Redesigning a minibinder against a DUF222 protein

A tryptophan on a loop marks the site where a 75-residue minibinder is modelled against its target, a DUF222 domain-containing protein from Micrococcales. All structures and binding outcomes here come from computation, and none has been measured.

Target sequence: MRAAYVHAASLRMGYDGDTGASGAAITLALCGQWEHPPPCPLAAHHTATTRTSAQQNAAQQHGVQQDDMTLNLRTVFAAEPEQEGEVRRRIRAALAQGSQTGPEGTTSRWTLLADEAGELTAAERIHAERLAGT

Starting binder: MSKEVKKLIKELKKLLKKYKDHDFARFVLKQAIKKLKKIAKKYKGNEKLAIKISKKKVKRVKRILKFYNLALLYQ

Predicted structure:
């Protein structure tokens, strides 16, 4: 029987970076290639990405421009308990790579700051039940 | 930029709004929009070729999103 899990990560990305790039990297790692994805047998998942304000940006510091944003990712996934570790390893490997080239050849880059197993929030548990039923 | 390429970019932007909460789809669509803008600039003197290439790229993006939606349903 599949259980629900969440993997949490924080990343640093340039201010003009594509904030979908790292979530796309997770999806590619769990589901396959751009055009002919295999079934996604390892884990049904959804990544929510939020931006943490980088402080005051900019705005001001004496000519120092804050060019980076911090992104927080939470990937809710459903998997058999014995597959949890493999799913987390794939998520971490995709994020640790620090870049993803898209299907049109443009590469987006980030730095993985930290990742960990998280605990589901109430809202995430509702979403996870939907994933586990697929 | 030709009117046809502008229509294709607008179509991709509509899809981007539809999938705004899906990182994979947003990433793929932004890739395509940037590429279409580059194609329009690179082939400014050959709009027929620019349109042909741009339509091919839009078709590919739609195929990628179609396969991605199927993978989501199987999860």
């Amino acid at each position: 029987m599949r259980a629900a899990y969440v993997h949490a990560a924080s990343l640093r990305m340039g201010y003009d970076g594509d904030t979908g790039a790292s979530g796309a990297a997770i999806t590619l790692a769990l589901c396959g290639q751009w055009e002919h994805p295999p079934p996604c047998p390892l884990a049904a998942h959804h990544t929510a990405t939020t931006r943490t304000s980088a402080q005051q940006n900019a705005a001001q510091q004496h000519g120092v421009q804050q060019d980076d944003m911090t992104l927080n990712l939470r990937t809710v996934f459903a998997a058999e308990p014995e597959q949890e570790g493999e799913v987390r390893r794939r998520i971490r490997a995709a994020l640790a790579q620090g870049s993803q080239t898209g299907p049109e050849g443009t590469t987006s880059r980030w730095t993985l700051l930290a990742d960990e197993a998280g605990e589901l929030t109430a809202a995430e548990r509702i979403h996870a039940e939907r994933l586990a039923g697929t | 930029m030709s009117k046809e390429v502008k229509k294709l970019i607008k179509e991709l932007k509509k899809l981007l709004k539809k999938y705004k909460d899906h990182d994979f789809a947003r990433f793929v669509l932004k890739q395509a929009i940037k590429k279409l803008k580059k194609i329009a600039k690179k082939y400014k003197g050959n709009e027929k070729l620019a349109i042909k290439i741009s339509k091919k790229k839009v078709k590919r993006v739609k195929r990628i999103l179609k396969f991605y939606n199927l993978a989501l349903l199987y999860q």

The binder's second and third helices lie around the target's Trp34 and its stretch from Gln100 to Thr106. Each step makes replacements in the parent, meaning the best binder so far.

What happens with valine in place of Gln31 and tyrosine in place of Ile64? The predicted effect is strongly negative. Gln31, on the second helix, hydrogen-bonds to the target's backbone at Glu104 and Thr106, while Ile64, on the third, rests against the target's Trp34. The variant cannot be placed reliably, perhaps because valine loses those bonds or tyrosine is too bulky.

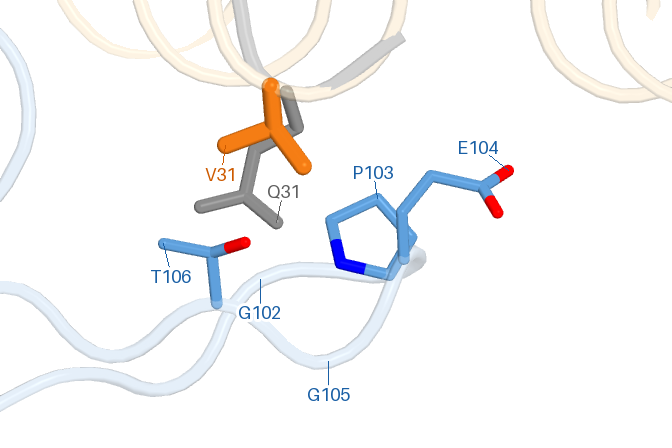
Valine (orange) in place of Gln31 (gray), overlaid on the parent's pose beside target residues Gly102 to Thr106 (blue). The close-ups each come from a single predicted structure, whose polar contacts are dashed; only those that persist from model to model count as bonds in the text.

How about phenylalanine in place of Arg60 and glutamine in place of Tyr68? This third-helix pair is expected to hurt badly. Arg60 forms salt bridges with the target's Glu35 and Glu104, which an uncharged ring cannot keep. The binder shifts, and new hydrogen bonds from Gln68 to the target's Gly23, Thr27 and Thr47 apparently do not compensate.

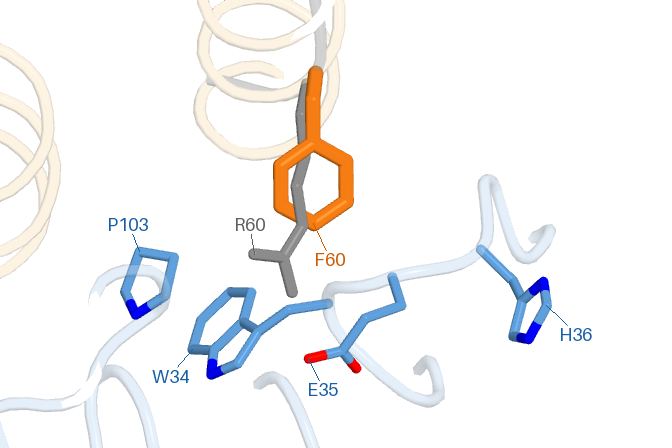
Phenylalanine in place of Arg60 near target Trp34 and Glu35, with the parent overlaid on the new pose.

What follows from aspartate in place of Gln31 and serine in place of Ala71? The predicted effect is positive, and this design becomes the parent. Asp31 keeps the bonds to the target's backbone and adds others to its Gly105 backbone and Thr106 side chain. A short carboxylate plausibly suits the backbone NH groups here. Ser71 makes no lasting contact.

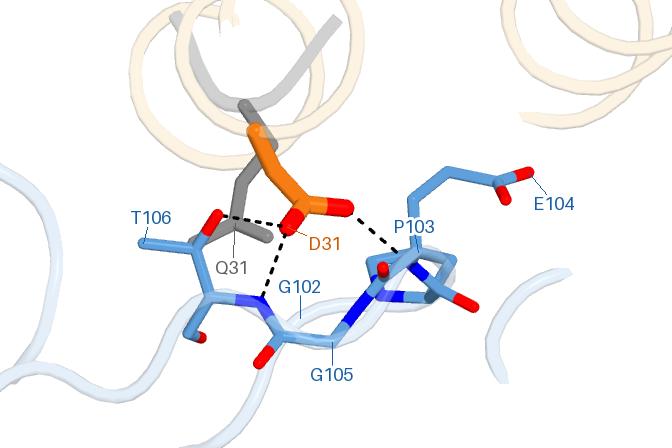
Aspartate in place of Gln31, beside target residues Gly102 to Thr106.

Does arginine in place of Lys35 matter, together with alanine in place of Ser71? Little change is predicted, so the parent stays. Either basic side chain lies against the target's Glu104, and Ala71 only grazes its Pro38. Since serine seems dispensable, Asp31 probably supplies the previous gain.

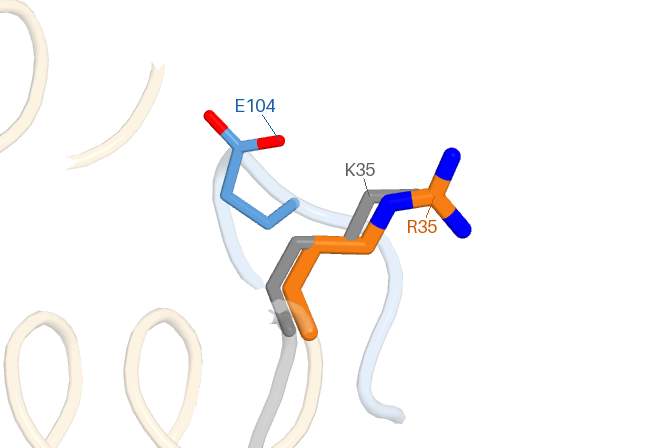
Arginine in place of Lys35, beside target Glu104.

What of reversing charges, with lysine in place of Asp23 and glutamate in place of Lys30? This is expected to hurt greatly. On the second helix, Asp23 hydrogen-bonds to the target's Thr49 and Lys30 pairs with its Asp18. No dependable complex emerges, and either a lost bond or repulsion between acids could be responsible.

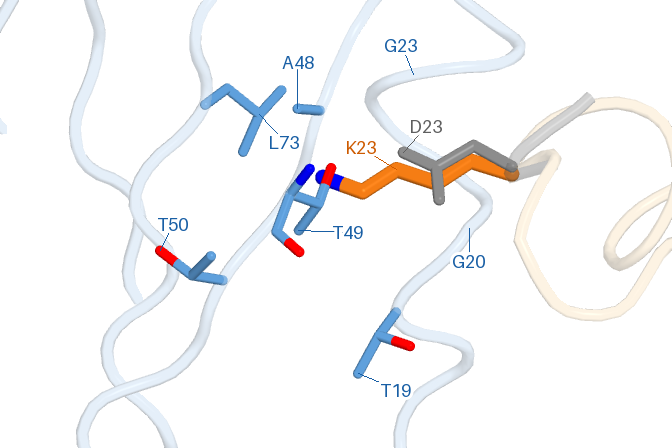
Lysine in place of Asp23, overlaid on the parent's pose near target Gly20, Gly23 and Thr49.

How does the binder fare with glutamine in place of Arg26 and tyrosine in place of Phe27? The predicted effect is negative. Gln26 gives up arginine's links to the target's Asp18 and Thr19. Tyr27 stays among the target's Ala21, Ala24 and Trp34 and gains backbone hydrogen bonds, but the binder's Asp31 loses its bond to target Gly105. The added hydroxyl may disturb that neighbouring network.

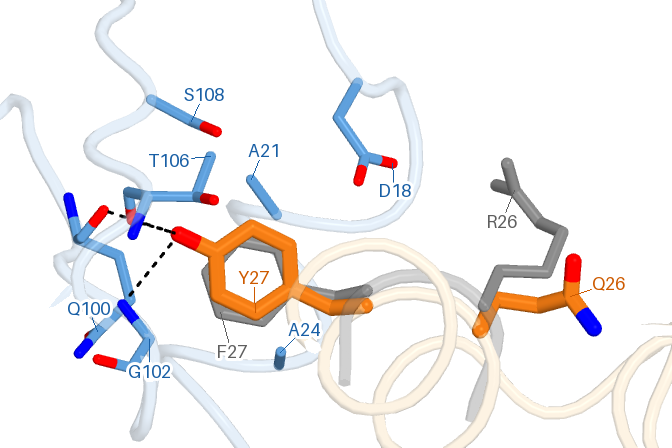
Tyrosine in place of Phe27 and glutamine in place of Arg26, with target Asp18, Gln100, Gly102 and Thr106.

And histidine in place of Asp31, with alanine in place of Gln75? The pair is expected to hurt severely, and the binder's position becomes uncertain. Gln75, at the chain's end, has no stable contact to lose, so suspicion falls on exchanging a compact carboxylate for a larger ring.

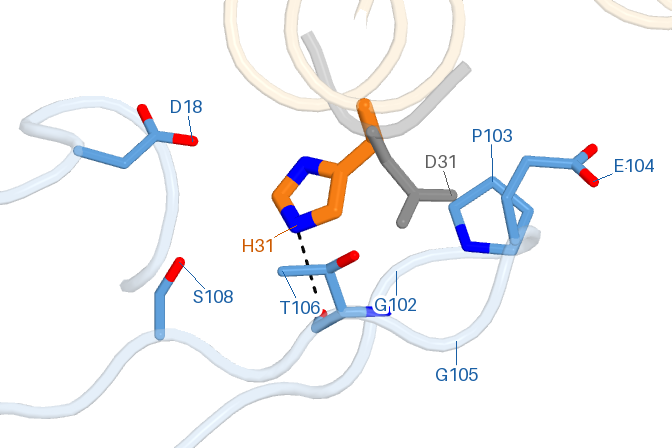
Histidine in place of Asp31, near target residues Gly102 to Thr106.

What do serine in place of Arg26 and glutamate in place of Lys59 do? The prediction hardly moves, and neither is kept. Serine loses the salt bridge to the target's Asp18 and the hydrogen bond to its Thr19, while binder position 59 has no regular partner either way. Arg26 thus looks optional, which points toward Tyr27 in the earlier setback.

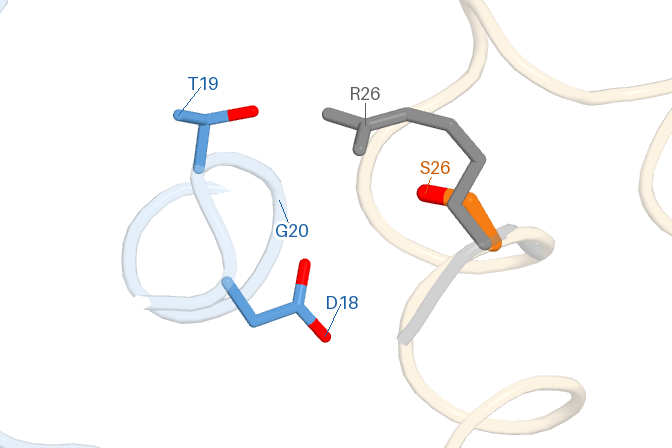
Serine in place of Arg26, beside target Asp18, Thr19 and Gly20.

What if serine in place of Arg26 comes with tryptophan in place of Phe67? The predicted effect is neutral, leaving the parent unchanged. On the third helix, the larger ring still meets the target's His36 and Pro37 and trades its Glu35 for Pro38, with no evident benefit.

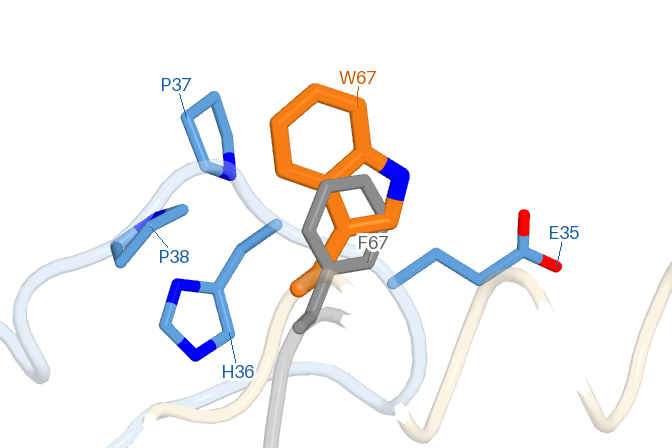
Tryptophan in place of Phe67, along target residues Glu35 to Pro38.

How does leucine do in place of both Phe27 and Lys34? A large negative effect is predicted, with no convincing docked arrangement. Phe27 nestles between the target's helical alanines, Trp34 and Gln100 to Gly102, whereas Lys34 touches only its Thr106. Leucine may fill the ring's space poorly, though either replacement could contribute.

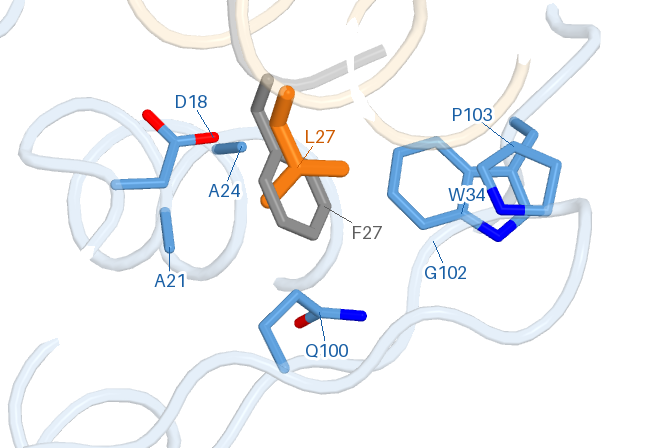
Leucine in place of Phe27, among target Ala21, Ala24, Trp34 and Gln100.

What comes of arginine in place of Phe27 and lysine in place of Arg60? These are expected to hurt a great deal, and the complex is no longer well defined. Arginine would bring charge into a largely nonpolar space, and lysine may not span the target's Glu35, Pro103 and Glu104 as Arg60 does.

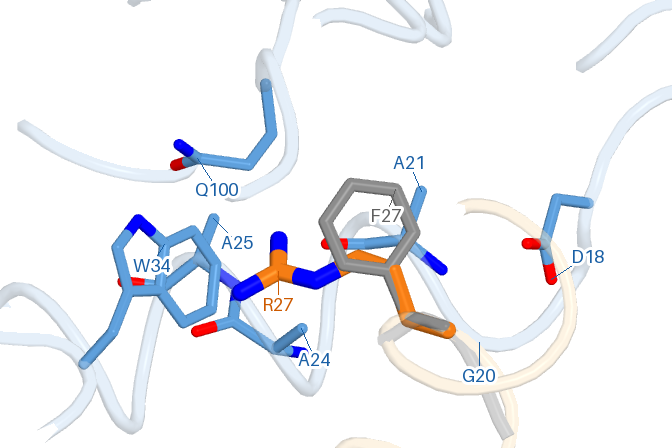
Arginine in place of Phe27, overlaid on the parent's pose near target Ala21, Ala24 and Trp34.

Where do tyrosine in place of Lys34 and isoleucine in place of Leu70 lead? The predicted effect is sharply negative. Tyr34 largely loses lysine's contact with the target's Thr106, while Ile70 gains one with its Pro38. These modest changes do not explain so large a drop.

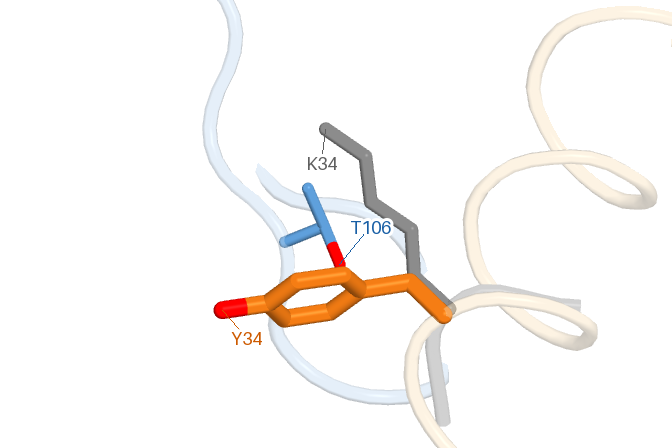
Tyrosine in place of Lys34, beside target Thr106.

What about serine in place of Arg26 with glutamine in place of Asp31? This is expected to hurt substantially. Glutamine lacks aspartate's bonds to the target's Gly105 backbone and Thr106 side chain, and the binder's Phe27 loses touch with target Thr101. Because Ser26 is tolerated elsewhere, Gln31 is the likely cause.

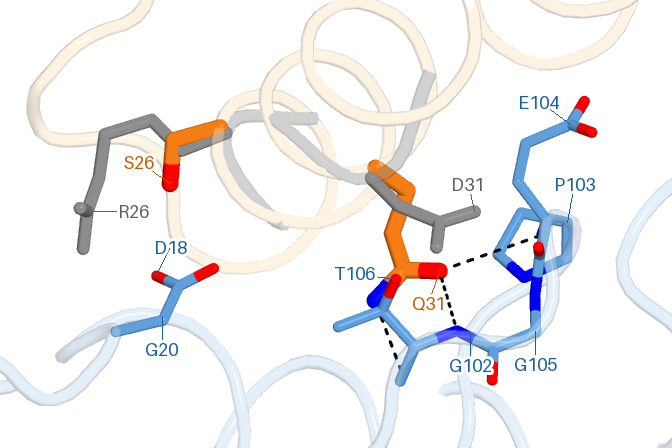
Glutamine in place of Asp31 and serine in place of Arg26, with target Asp18, Gly20 and Gly102 to Thr106.

How does serine in place of Arg26 combine with arginine in place of Lys30? The predicted result is level with the parent, which stays. Arg30 preserves lysine's salt bridge to the target's Asp18, so either positive side chain seems to serve.

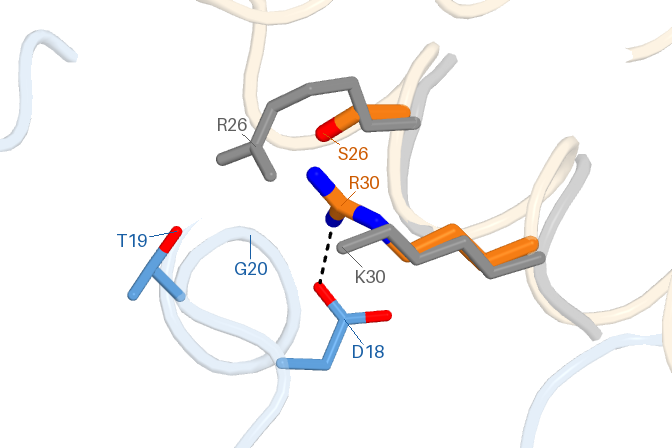
Serine in place of Arg26 and arginine in place of Lys30, near target Asp18, Thr19 and Gly20.

And arginine in place of Lys30 alongside tryptophan in place of Phe67? The pair is expected neither to help nor to hurt, and is not carried forward. The bridge to the target's Asp18 persists and tryptophan lies along its His36 to Pro38, much as in their separate appearances.

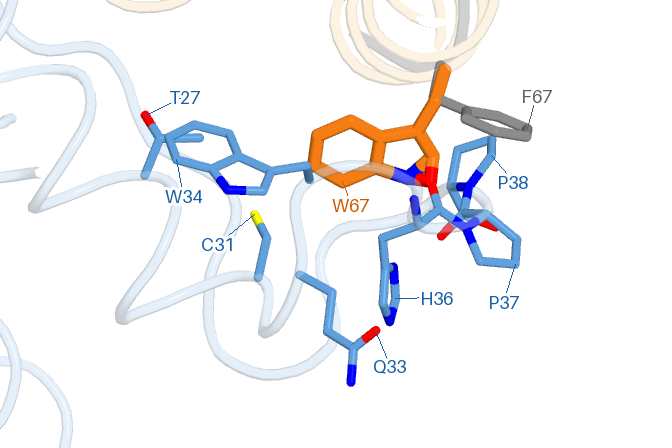
Tryptophan in place of Phe67, near target Trp34, His36, Pro37 and Pro38.

What does glutamine in place of Asp31 do when joined by tyrosine in place of Lys57? The predicted effect is heavily negative. Gln31 bonds to the target's backbone at Gly102 and Thr106 but misses aspartate's bonds at Glu104 and Gly105. On the third helix, Tyr57 offers the target's Glu104 a hydrogen bond where lysine makes a salt bridge, and the binder's Ile64 parts from target Trp34. Both replacements may contribute, and the result again fits a preference for Asp31.

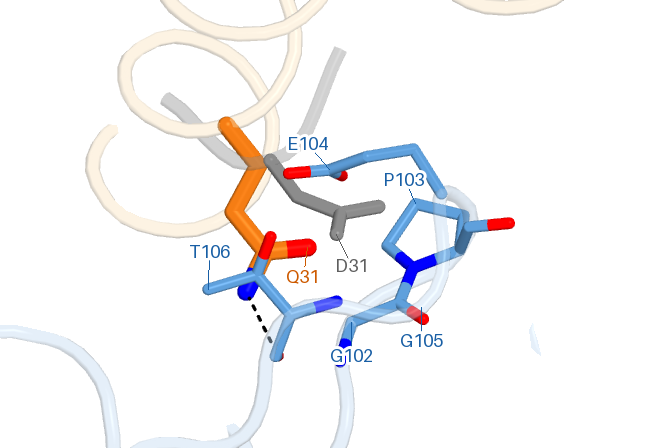
Glutamine in place of Asp31, beside target residues Gly102 to Thr106.

What results from arginine in place of Lys30 with asparagine in place of Phe67? This is expected to help, and both replacements enter the parent. Arg30 holds the bridge to the target's Asp18, Asn67 merely brushes its Glu35 and His36, and the binder's Gln75 now reaches target Ala44. Arg30 looks neutral in other pairings, which hints at a role for asparagine, but Asn67 is not tested alone and the contacts do not clearly explain the gain.

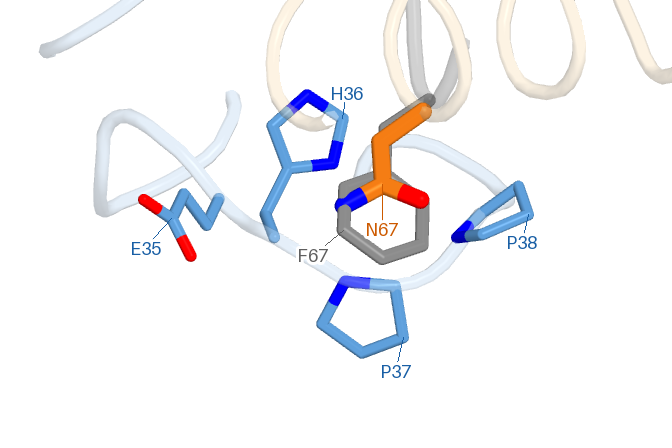
Asparagine in place of Phe67, along target residues Glu35 to Pro38.

How do isoleucine in place of Phe27 and valine in place of Asn67 fare? They are expected to hurt badly, and the binder finds no trustworthy position on the target. Asn67 has little contact to give up, so the likelier difficulty is that a shorter, branched isoleucine cannot match the flat ring's fit among the target's Ala21, Ala24 and Trp34.

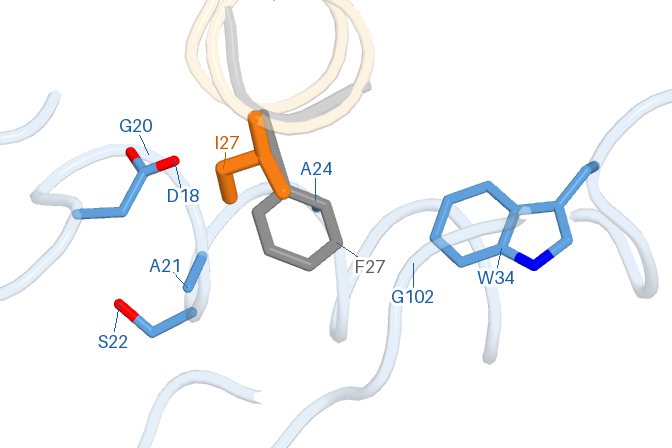
Isoleucine in place of Phe27, overlaid on the parent's pose near target Ala21, Ala24 and Trp34.

What happens with threonine in place of Lys34 and tryptophan in place of Gln75? Essentially no change is predicted, and the parent stands. Thr34 only skims the target's Thr106, while Trp75 leaves target Ala44, keeps Leu131 and adds His46, Val76 and His127. The gains and losses may cancel, or both may matter little.

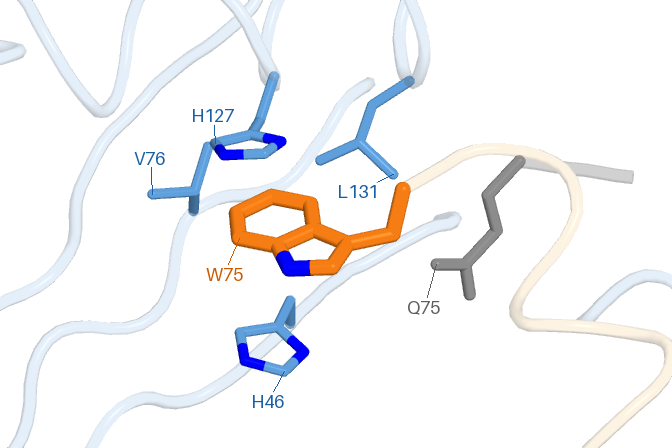
Tryptophan in place of Gln75 near target His46, Val76, His127 and Leu131, with the parent overlaid on the new pose.

The best design overall is this last parent, with arginine in place of Lys30, aspartate in place of Gln31, asparagine in place of Phe67 and serine in place of Ala71. Relative to the starting binder, their combined predicted effect is strongly positive, and the interface is modelled with confidence.

Final binder: MSKEVKKLIKELKKLLKKYKDHDFARFVLRDAIKKLKKIAKKYKGNEKLAIKISKKKVKRVKRILKNYNLSLLYQ

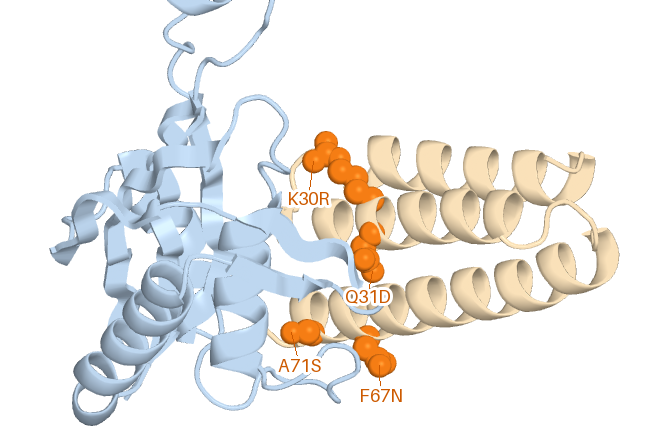
The whole final complex, with the target in pale blue, the binder in pale orange and the side chains that differ from the start as orange spheres.

What, then, does this target want from a binder? On the second helix, the predictions favor phenylalanine at position 27, fitted between the target's helical alanines and Trp34, and aspartate at 31, hydrogen-bonded to the target's backbone from Glu104 to Thr106. Every variant with tyrosine, leucine, isoleucine or arginine at 27 is predicted to do worse, as is every one that puts valine, histidine or glutamine at 31, although each carries a second replacement. The binder's Phe24, Val28 and Ile64 complete the nonpolar cover over target Trp34.

Around that core, the predictions favor positive side chains facing the target's acids: lysine or arginine at binder position 30 for Asp18, and the binder's Lys57, Arg60 and Arg63 for Glu104 and Glu35. They also favor keeping the binder's Asp23 beside target Thr49. Pairs that reverse the charges at 23 and 30, or remove those at 57 or 60, are expected to hurt. Binder position 26 tolerates serine, position 67 accepts a small polar asparagine, and the extra bulk of tryptophan at 67 or 75 brings no predicted benefit.